Mutating a minibinder against a P-II nitrogen regulator

The target is a P-II family nitrogen regulator from a Dehalococcoidia bacterium. Its site spans a helix, neighbouring strands and loops, and mixes hydrophobic side chains with polar groups. The binder, a 94-residue miniprotein, meets it with its second and third helices. All structures and binding effects here are predicted by computer, and none has been measured in a laboratory.

Target sequence: MIKIEAVIKPEKATEIGMALMDAGVGGYFLSNVTGKGNEKGIEVTTGGTKKFRRATVPKTIITTVVDESQKEMVISILLKNAKTGDGEIGDGKIFISNVEEVIRVRTNERGKEAL

Starting binder: MKETKRRFKKAKRRFRRLQRAARHTKSIRIKRLIRFINILIALRTADFARLAAMPGGPDDPEVVAMQQLAIQTVKDIEKVLGILEAEIERVRNQ

Folding the sequences together gives this model.
């Protein structure tokens, strides 16, 4: 099983979430975060000296755990819907990691059945 | 921000009415839309909790960014509620 975490523009979150829903991806979580990226901040002049403030950029994280058979489908949906035009800085990143085991707390079920 | 909170309360009441109207649905799409709206409501609720706990004032860039996120999430909830309502009506007219 794999965990897919996509850090994307907040305005893309609903489109991506609905596309995942329509593809039959049963569960995912959304989180809103703020962070500093590679984007240049607002230019600020103080006492005649220019200073740059690193921008605080809002992002949404989509997290899902899927079977490996769904991996490429989920990645394709994320890439297609997260991009702005042909791709821009700030369109996001996808982090993929292995999940050794999933355990459903309510039933103590383990593995794929616990998804 | 008072306006966004008011819109969110109204959106939640509308959602509960739509859930009751569709409580016996066999439509997979209606069930999926309801699940997605619950995800968005949970996101908005977490954003409000985070905003209430932030130490910065209204001009703090992190506070402004979180307010932007909260506003966007409420707009998204309203949009998807419209889609859910239309789908409920479509299924009823079959």
């Amino acid at each position: 099983m794999i965990k897919i975490e996509a850090v994307i523009k907040p305005e893309k979150a609903t489109e991506i979430g609905m596309a995942l829903m329509d593809a039959g991806v049963g569960g995912y979580f959304l989180s809103n975060v703020t962070g500093k990226g590679n984007e240049k901040g607002i230019e600020v002049t103080t006492g005649g000296t220019k200073k740059f403030r690193r921008a605080t950029v809002p992002k949404t994280i989509i997290t899902t755990v899927v079977d490996e058979s769904q991996k490429e489908m989920v990645i394709s949906i994320l890439l297609k819907n997260a991009k702005t035009g042909d791709g821009e800085i700030g369109d996001g990143k996808i982090f993929i990691s292995n999940v050794e085991e999933v355990i459903r707390v309510r039933t103590n079920e383990r593995g794929k059945e616990a998804l | 921000m008072k306006e966004t909170k008011r819109r969110f309360k109204k959106a939640k009441r509308r959602f509960r009415r739509l859930q009751r109207a569709a409580r016996h649905t066999k439509s997979i799409r209606i069930k999926r839309l309801i699940r997605f709206i619950n995800i968005l409501i949970a996101l908005r609720t977490a954003d409000f909790a985070r905003l209430a706990a932030m130490p910065g004032g209204p001009d703090d860039p992190e506070v402004v960014a979180m307010q932007q996120l909260a506003i966007q999430t409420v707009k998204d909830i309203e949009k998807v509620l419209g889609i859910l309502e239309a789908e409920i009506e479509r299924v009823r007219n079959q």

Every mutation is in the binder, and each mutant is built on and compared with the running best, initially the starting design.

Q: What does L40G, in helix 2, do?

A: It makes a far poorer predicted binder, with no reliable placement on the target. Leu40 only grazes the target's Thr14 and Leu30, so lost contact seems insufficient to explain this. Glycine may loosen the helix or leave a cavity in the binder.

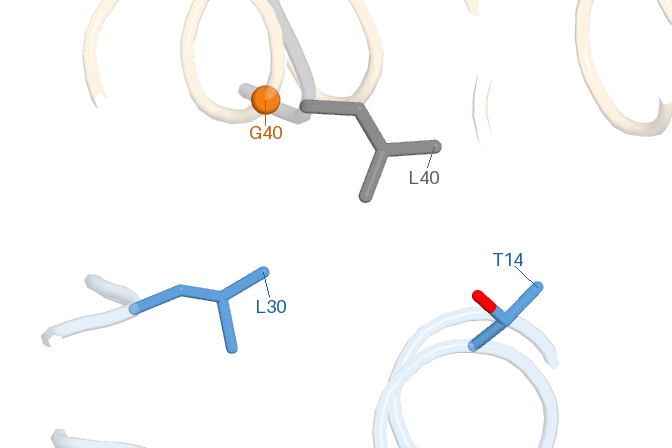
L40G beside the target's Thr14 and Leu30, with the old side chain gray, the new orange and target residues blue. Here and below, any dashes link polar atoms that lie close in one sampled model; the text goes by what most predictions agree on, which may be fewer bonds.

Q: How does R44L, also in helix 2, fare?

A: It is superior by the score and becomes the running best. Neither arginine nor leucine keeps a steady hold on the target, but the binder's Gln72 now packs against the target's Pro10 and Glu11. The benefit is presumably indirect, perhaps through how the helices settle.

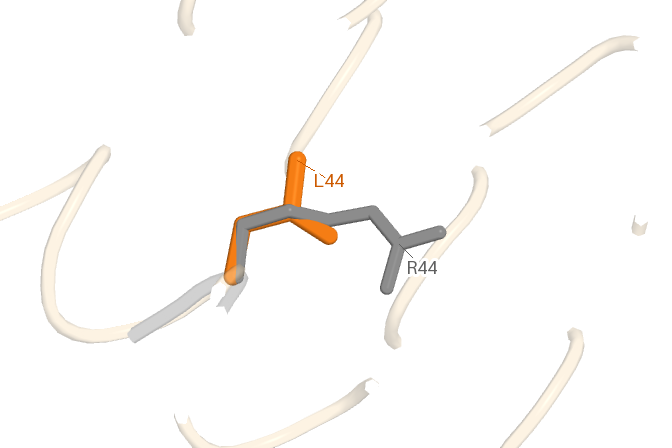
R44L, with no target residue near enough to draw.

Q: What follows from D47S in helix 2 with Q72N, D76L and V80F in helix 3?

A: This mutant is far inferior by the score. Ser47 keeps the hydrogen bond to the target's Asn32 but loses the packing, the shorter Asn72 leaves the target's Pro10 and Glu11, and Leu76 cannot hydrogen-bond to its Thr14. Phe80 reaches both Thr14 and Met18 on that helix, apparently without making up the losses.

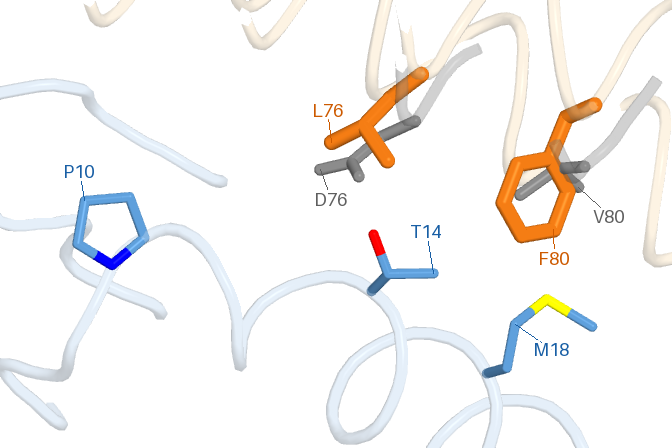
V80F and D76L with the target's Pro10, Thr14 and Met18.

Q: What about M66F and L69M in helix 3?

A: The pair gives a better predicted binder and is carried forward. Met66 packed against the target's Thr34, whereas Phe66 covers Asn32, Val33 and Thr34. Met69 retains leucine's contacts with the target's Pro10, Asn32 and Pro58. The ring's broader coverage of the strand is a plausible cause, though neither mutation is tested alone.

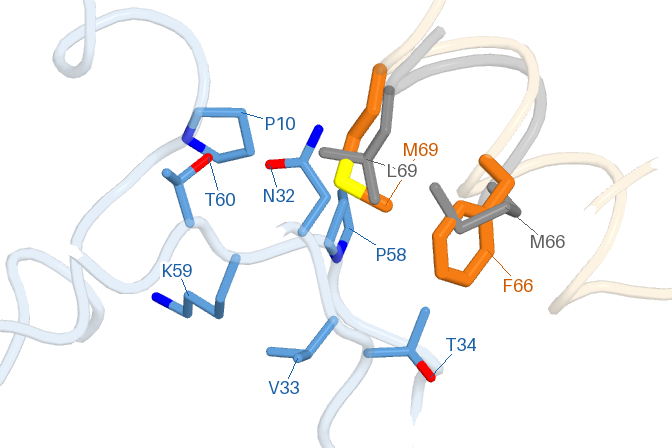
L69M and M66F near the target's Pro10, Asn32, Val33, Thr34 and Pro58.

Q: How do R29K and F36N in helix 2 combine with P61Q and T73V in helix 3?

A: By the score the mutant is superior, and all four mutations join the running best. Lys29 gives up a salt bridge to the target's Asp22. Asn36 covers less of the target's helix than phenylalanine did, but keeps its Met18 and Met21 and hydrogen-bonds to its Tyr28. Gln61 adds hydrogen bonds to the side chain and backbone of the target's Thr56, while Val73, like threonine, just brushes its Asn32. The new hydrogen bonds may outweigh the losses.

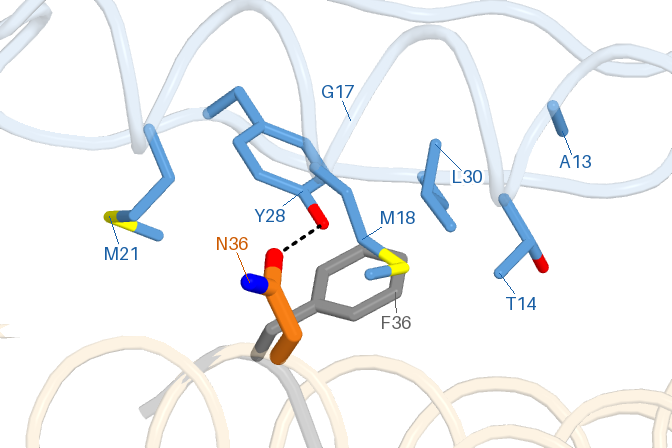
F36N among the target's Thr14, Gly17, Met18, Met21 and Tyr28.

Q: What happens with L40Q in helix 2 and V80Q in helix 3?

A: The result is a much poorer predicted binder whose position is uncertain. Leu40 lay at the fringe of the interface and Val80 against the target's Met18. Polar amides probably suit these hydrophobic positions badly.

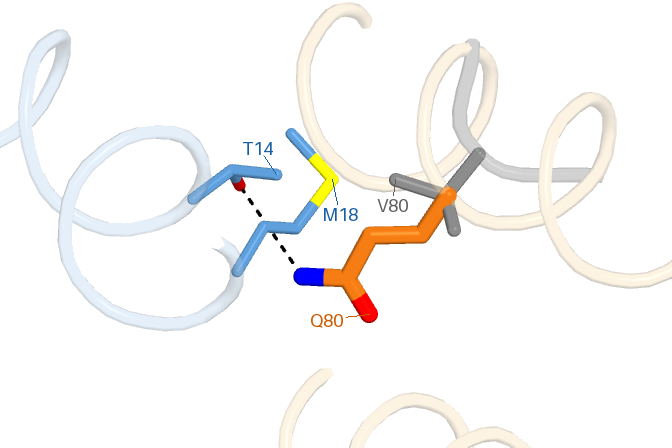
V80Q beside the target's Thr14 and Met18.

Q: And N36Q with D47R, both in helix 2?

A: They leave the design far inferior by the score, without a dependable binding mode. Asn36 hydrogen-bonded to the target's Tyr28, and Asp47 to its Asn32. Both replacements are longer and one reverses a charge, so either could spoil a close polar fit.

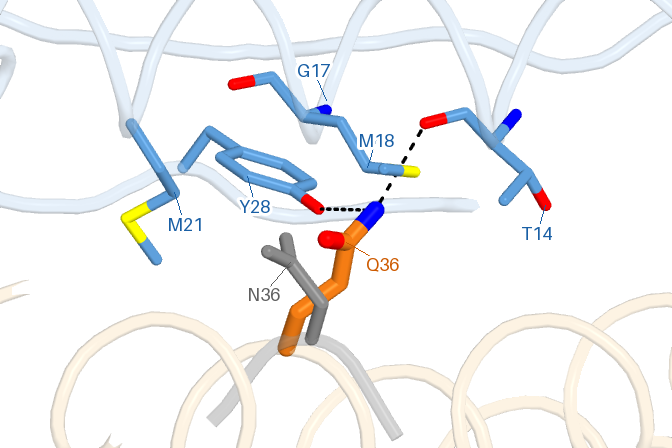
N36Q near the target's Met18, Met21 and Tyr28.

Q: How does the design take R35H, L40I and L43A in helix 2, plus D76N in helix 3?

A: It becomes a far poorer predicted binder, and no convincing complex emerges. Leu43 spanned the target's Leu30, Ser31 and Asn32, which alanine is probably too small to do. The mutations also alter hydrogen-bond partners of the target's Gly26 and Thr14 and put a β-branched residue at binder position 40, so no single cause stands out.

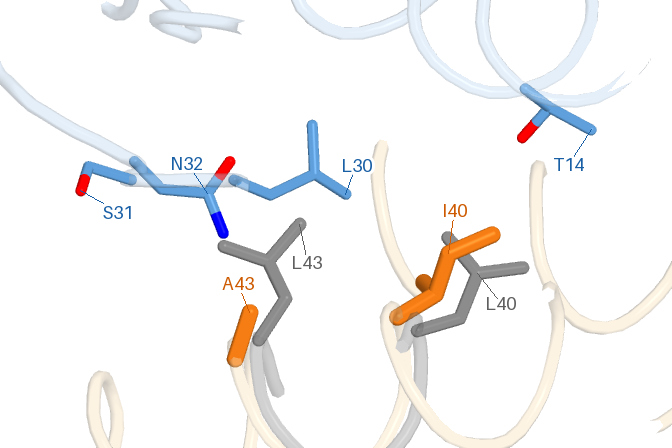
L43A and L40I with the target's Thr14, Leu30, Ser31 and Asn32.

Q: What is the effect of I39V in helix 2 and M69F in helix 3?

A: The mutant is about level by the score, so the running best stays. Val39 still packs against the target's Tyr28 and Leu30. Phe69 adds the target's Val33, but Phe66 loses that contact and Asn32, and Ala65 leaves the target's Pro58. The two rings seem to compete for one surface.

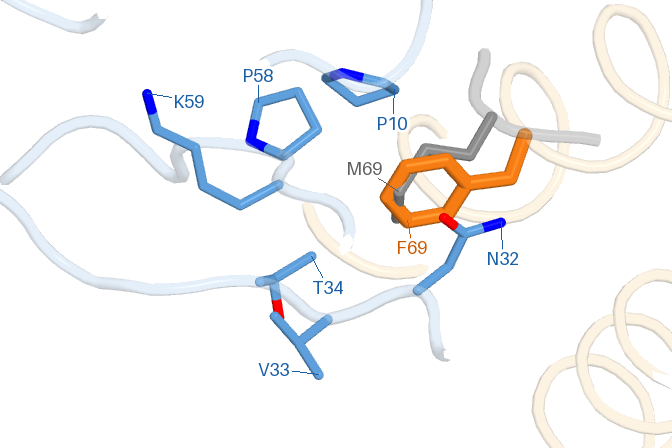
M69F near the target's Pro10, Asn32, Val33 and Pro58.

Q: What comes of I39F, L40P and R50P in helix 2 with D76L in helix 3?

A: A much poorer predicted binder results, with no trustworthy docking. Prolines probably disrupt helix 2, which carries Ile39's packing and Arg50's hydrogen bond to the backbone of the target's Asn32. Leu76 also cannot replace aspartate's bond to the target's Thr14.

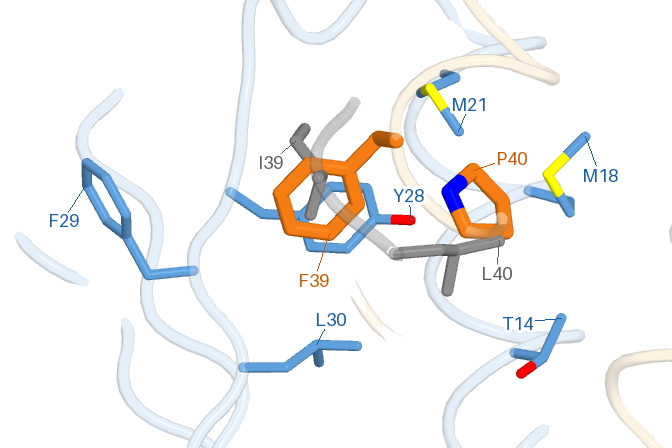
I39F and L40P near the target's Thr14, Met18, Tyr28 and Leu30.

Q: How does Q72E, in helix 3, compare?

A: It is essentially tied by the score and is not kept. Glutamate packs against the target's Glu11 as glutamine did, although Ala65 leaves the target's Pro58. Their like charges carry no evident net cost, perhaps because water screens them.

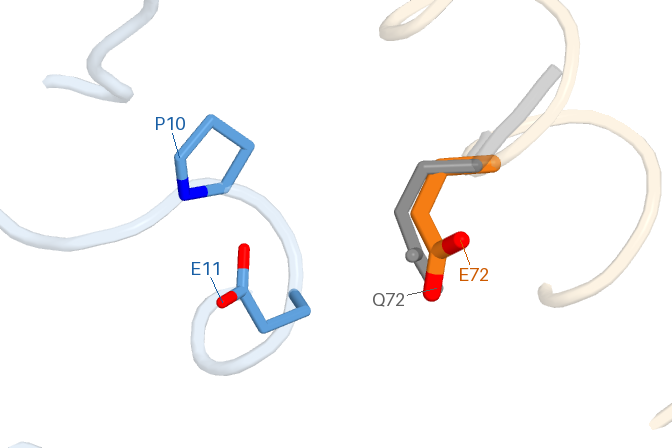
Q72E beside the target's Pro10 and Glu11.

Q: What does R35H, in helix 2, do alone?

A: It makes a comparable predicted binder, and arginine stays. Histidine keeps the packing on the target's Met21 but drops the hydrogen bond to its Gly26 backbone. That bond appears dispensable, and R35H alone is unlikely to explain the earlier mutant containing it.

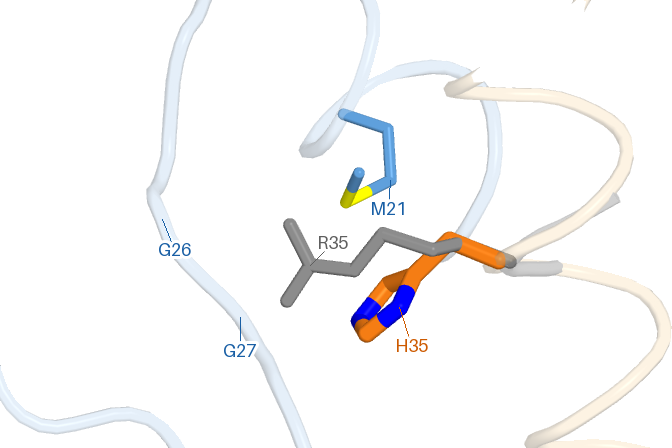
R35H with the target's Met21, Gly26 and Gly27.

Q: What of R35W in helix 2 with F66L, Q68N and M69V in helix 3?

A: By the score this mutant is far inferior. Trp35 spreads over the target's Met21, Gly26 and Gly27, and Val69 keeps methionine's partners. However, Leu66 only skims the strand that phenylalanine covered, Asn68 loses a faint contact with the target's Pro58, and Gln61 loses its backbone bond to the target's Thr56. Smaller side chains may loosen helix 3's grip.

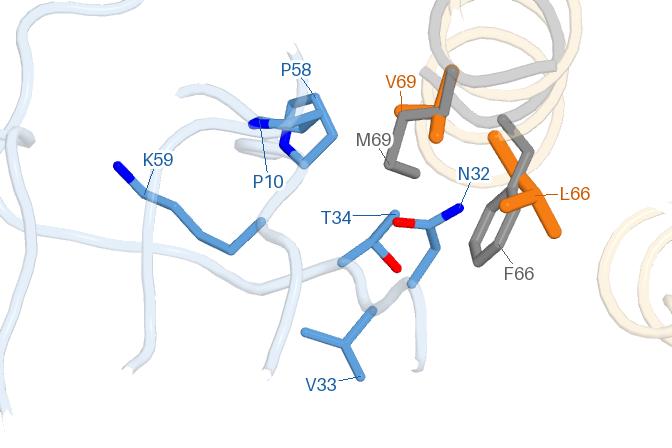
M69V and F66L near the target's Pro10, Asn32, Val33, Thr34 and Pro58.

Q: How do R32M, L33F and R35Y in helix 2 fare with E62R in helix 3?

A: They produce a far poorer predicted binder that cannot be placed with confidence. Arg32 hydrogen-bonded to the backbone of the target's Met21 beside its acidic Asp22, and Glu62 to its Thr34. Methionine and a reversed charge may be unable to fill those roles, and the two new rings may add crowding.

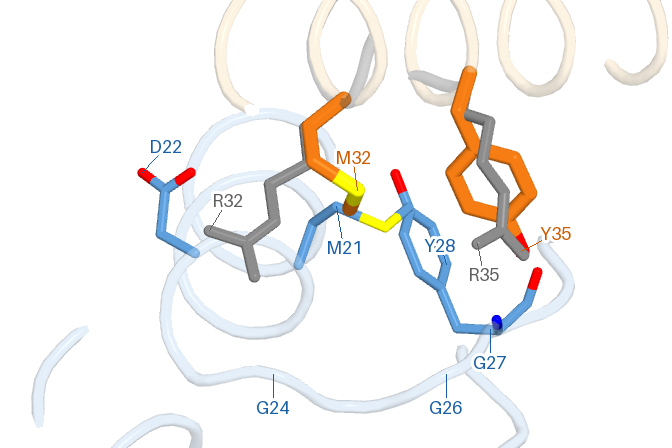
R32M and R35Y, overlaid on the running best's pose, near the target's Met21, Asp22, Gly26 and Tyr28.

Q: What happens with L43S in helix 2 and F66S, M69L and D76H in helix 3?

A: The mutant is greatly inferior by the score, and its binding mode is unresolved. Leu43 and Phe66 together covered the target's strand from Leu30 to Thr34, which serines probably cannot do. His76 replaces the hydrogen-bond partner of the target's Thr14. Leu69, present in the starting design, is a less likely cause.

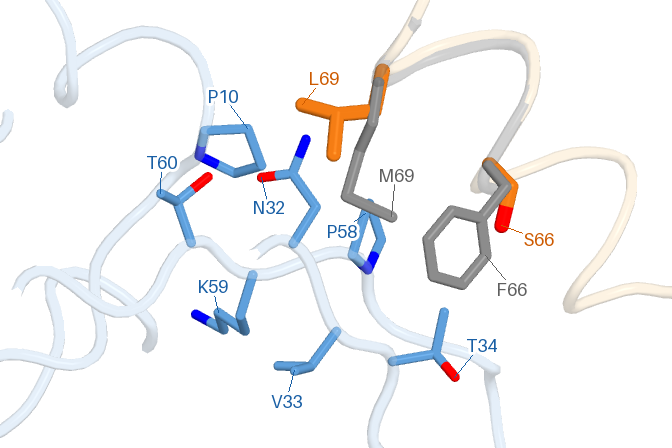
M69L and F66S, overlaid on the running best's pose, near the target's Pro10, Asn32, Thr34 and Pro58.

Q: What follows from L33W, R35L and I39L in helix 2 with E62Y in helix 3?

A: This is a much poorer predicted binder. Trp33 packs more fully on the target's Met18, but Asn36 loses that contact. Leu35 keeps only the target's Met21, and Leu39 holds its Tyr28 but not Leu30. Tyr62 trades a hydrogen bond to the target's Thr34 for packing on Thr56, whose backbone bond to Gln61 disappears. The added bulk may displace existing contacts.

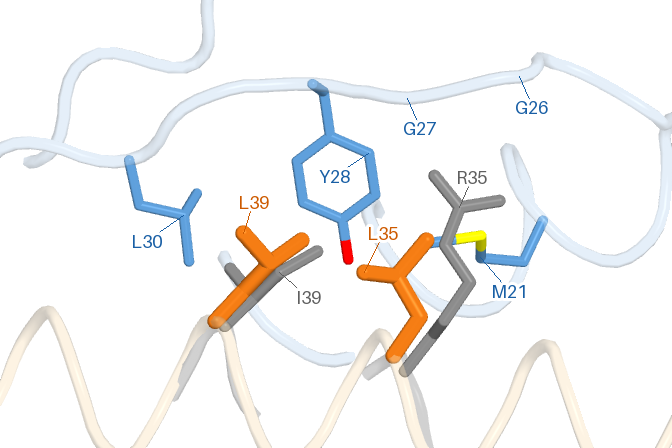
R35L and I39L with the target's Met21, Gly26, Tyr28 and Leu30.

The overall best carries R29K, F36N, R44L, P61Q, M66F, L69M and T73V. It is a far better predicted binder than the start, with a confidently modelled interface.

Final binder: MKETKRRFKKAKRRFRRLQRAARHTKSIKIKRLIRNINILIALLTADFARLAAMPGGPDDQEVVAFQQMAIQVVKDIEKVLGILEAEIERVRNQ

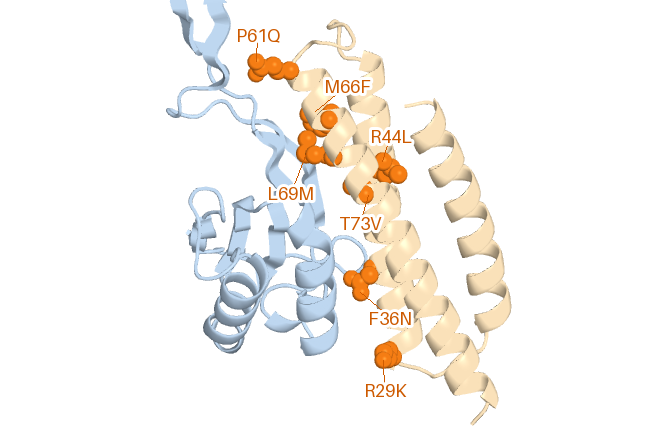
The final complex, with the target pale blue, the binder pale orange and side chains that differ from the start as orange spheres.

The predictions favor hydrophobic cover along the target's strands: a β-branched binder residue at 39 for Tyr28 and Leu30, leucine at 43 for Leu30 to Asn32, an aromatic ring at 66 for Asn32 to Thr34, and methionine at 69 between Pro10 and Pro58. Val80 covers the target's Met18.

Around these, the favored design pairs polar binder residues with target partners: Arg32 with the Met21 backbone, Asn36 with Tyr28, Asp47 and Arg50 with Asn32, Gln61 with Thr56, Glu62 with Thr34, and Asp76 with Thr14. Most were changed only in combination, so their individual worth is uncertain. Binder position 35 tolerates histidine and 72 glutamate.

The predictions also favor leucine at binder positions 40 and 44, despite little or no target contact. They argue against glycine at 40 and, less directly, against prolines in helix 2, shrinking Leu43 or Phe66, and exchanging hydrogen-bonding side chains for hydrophobic bulk or the opposite charge.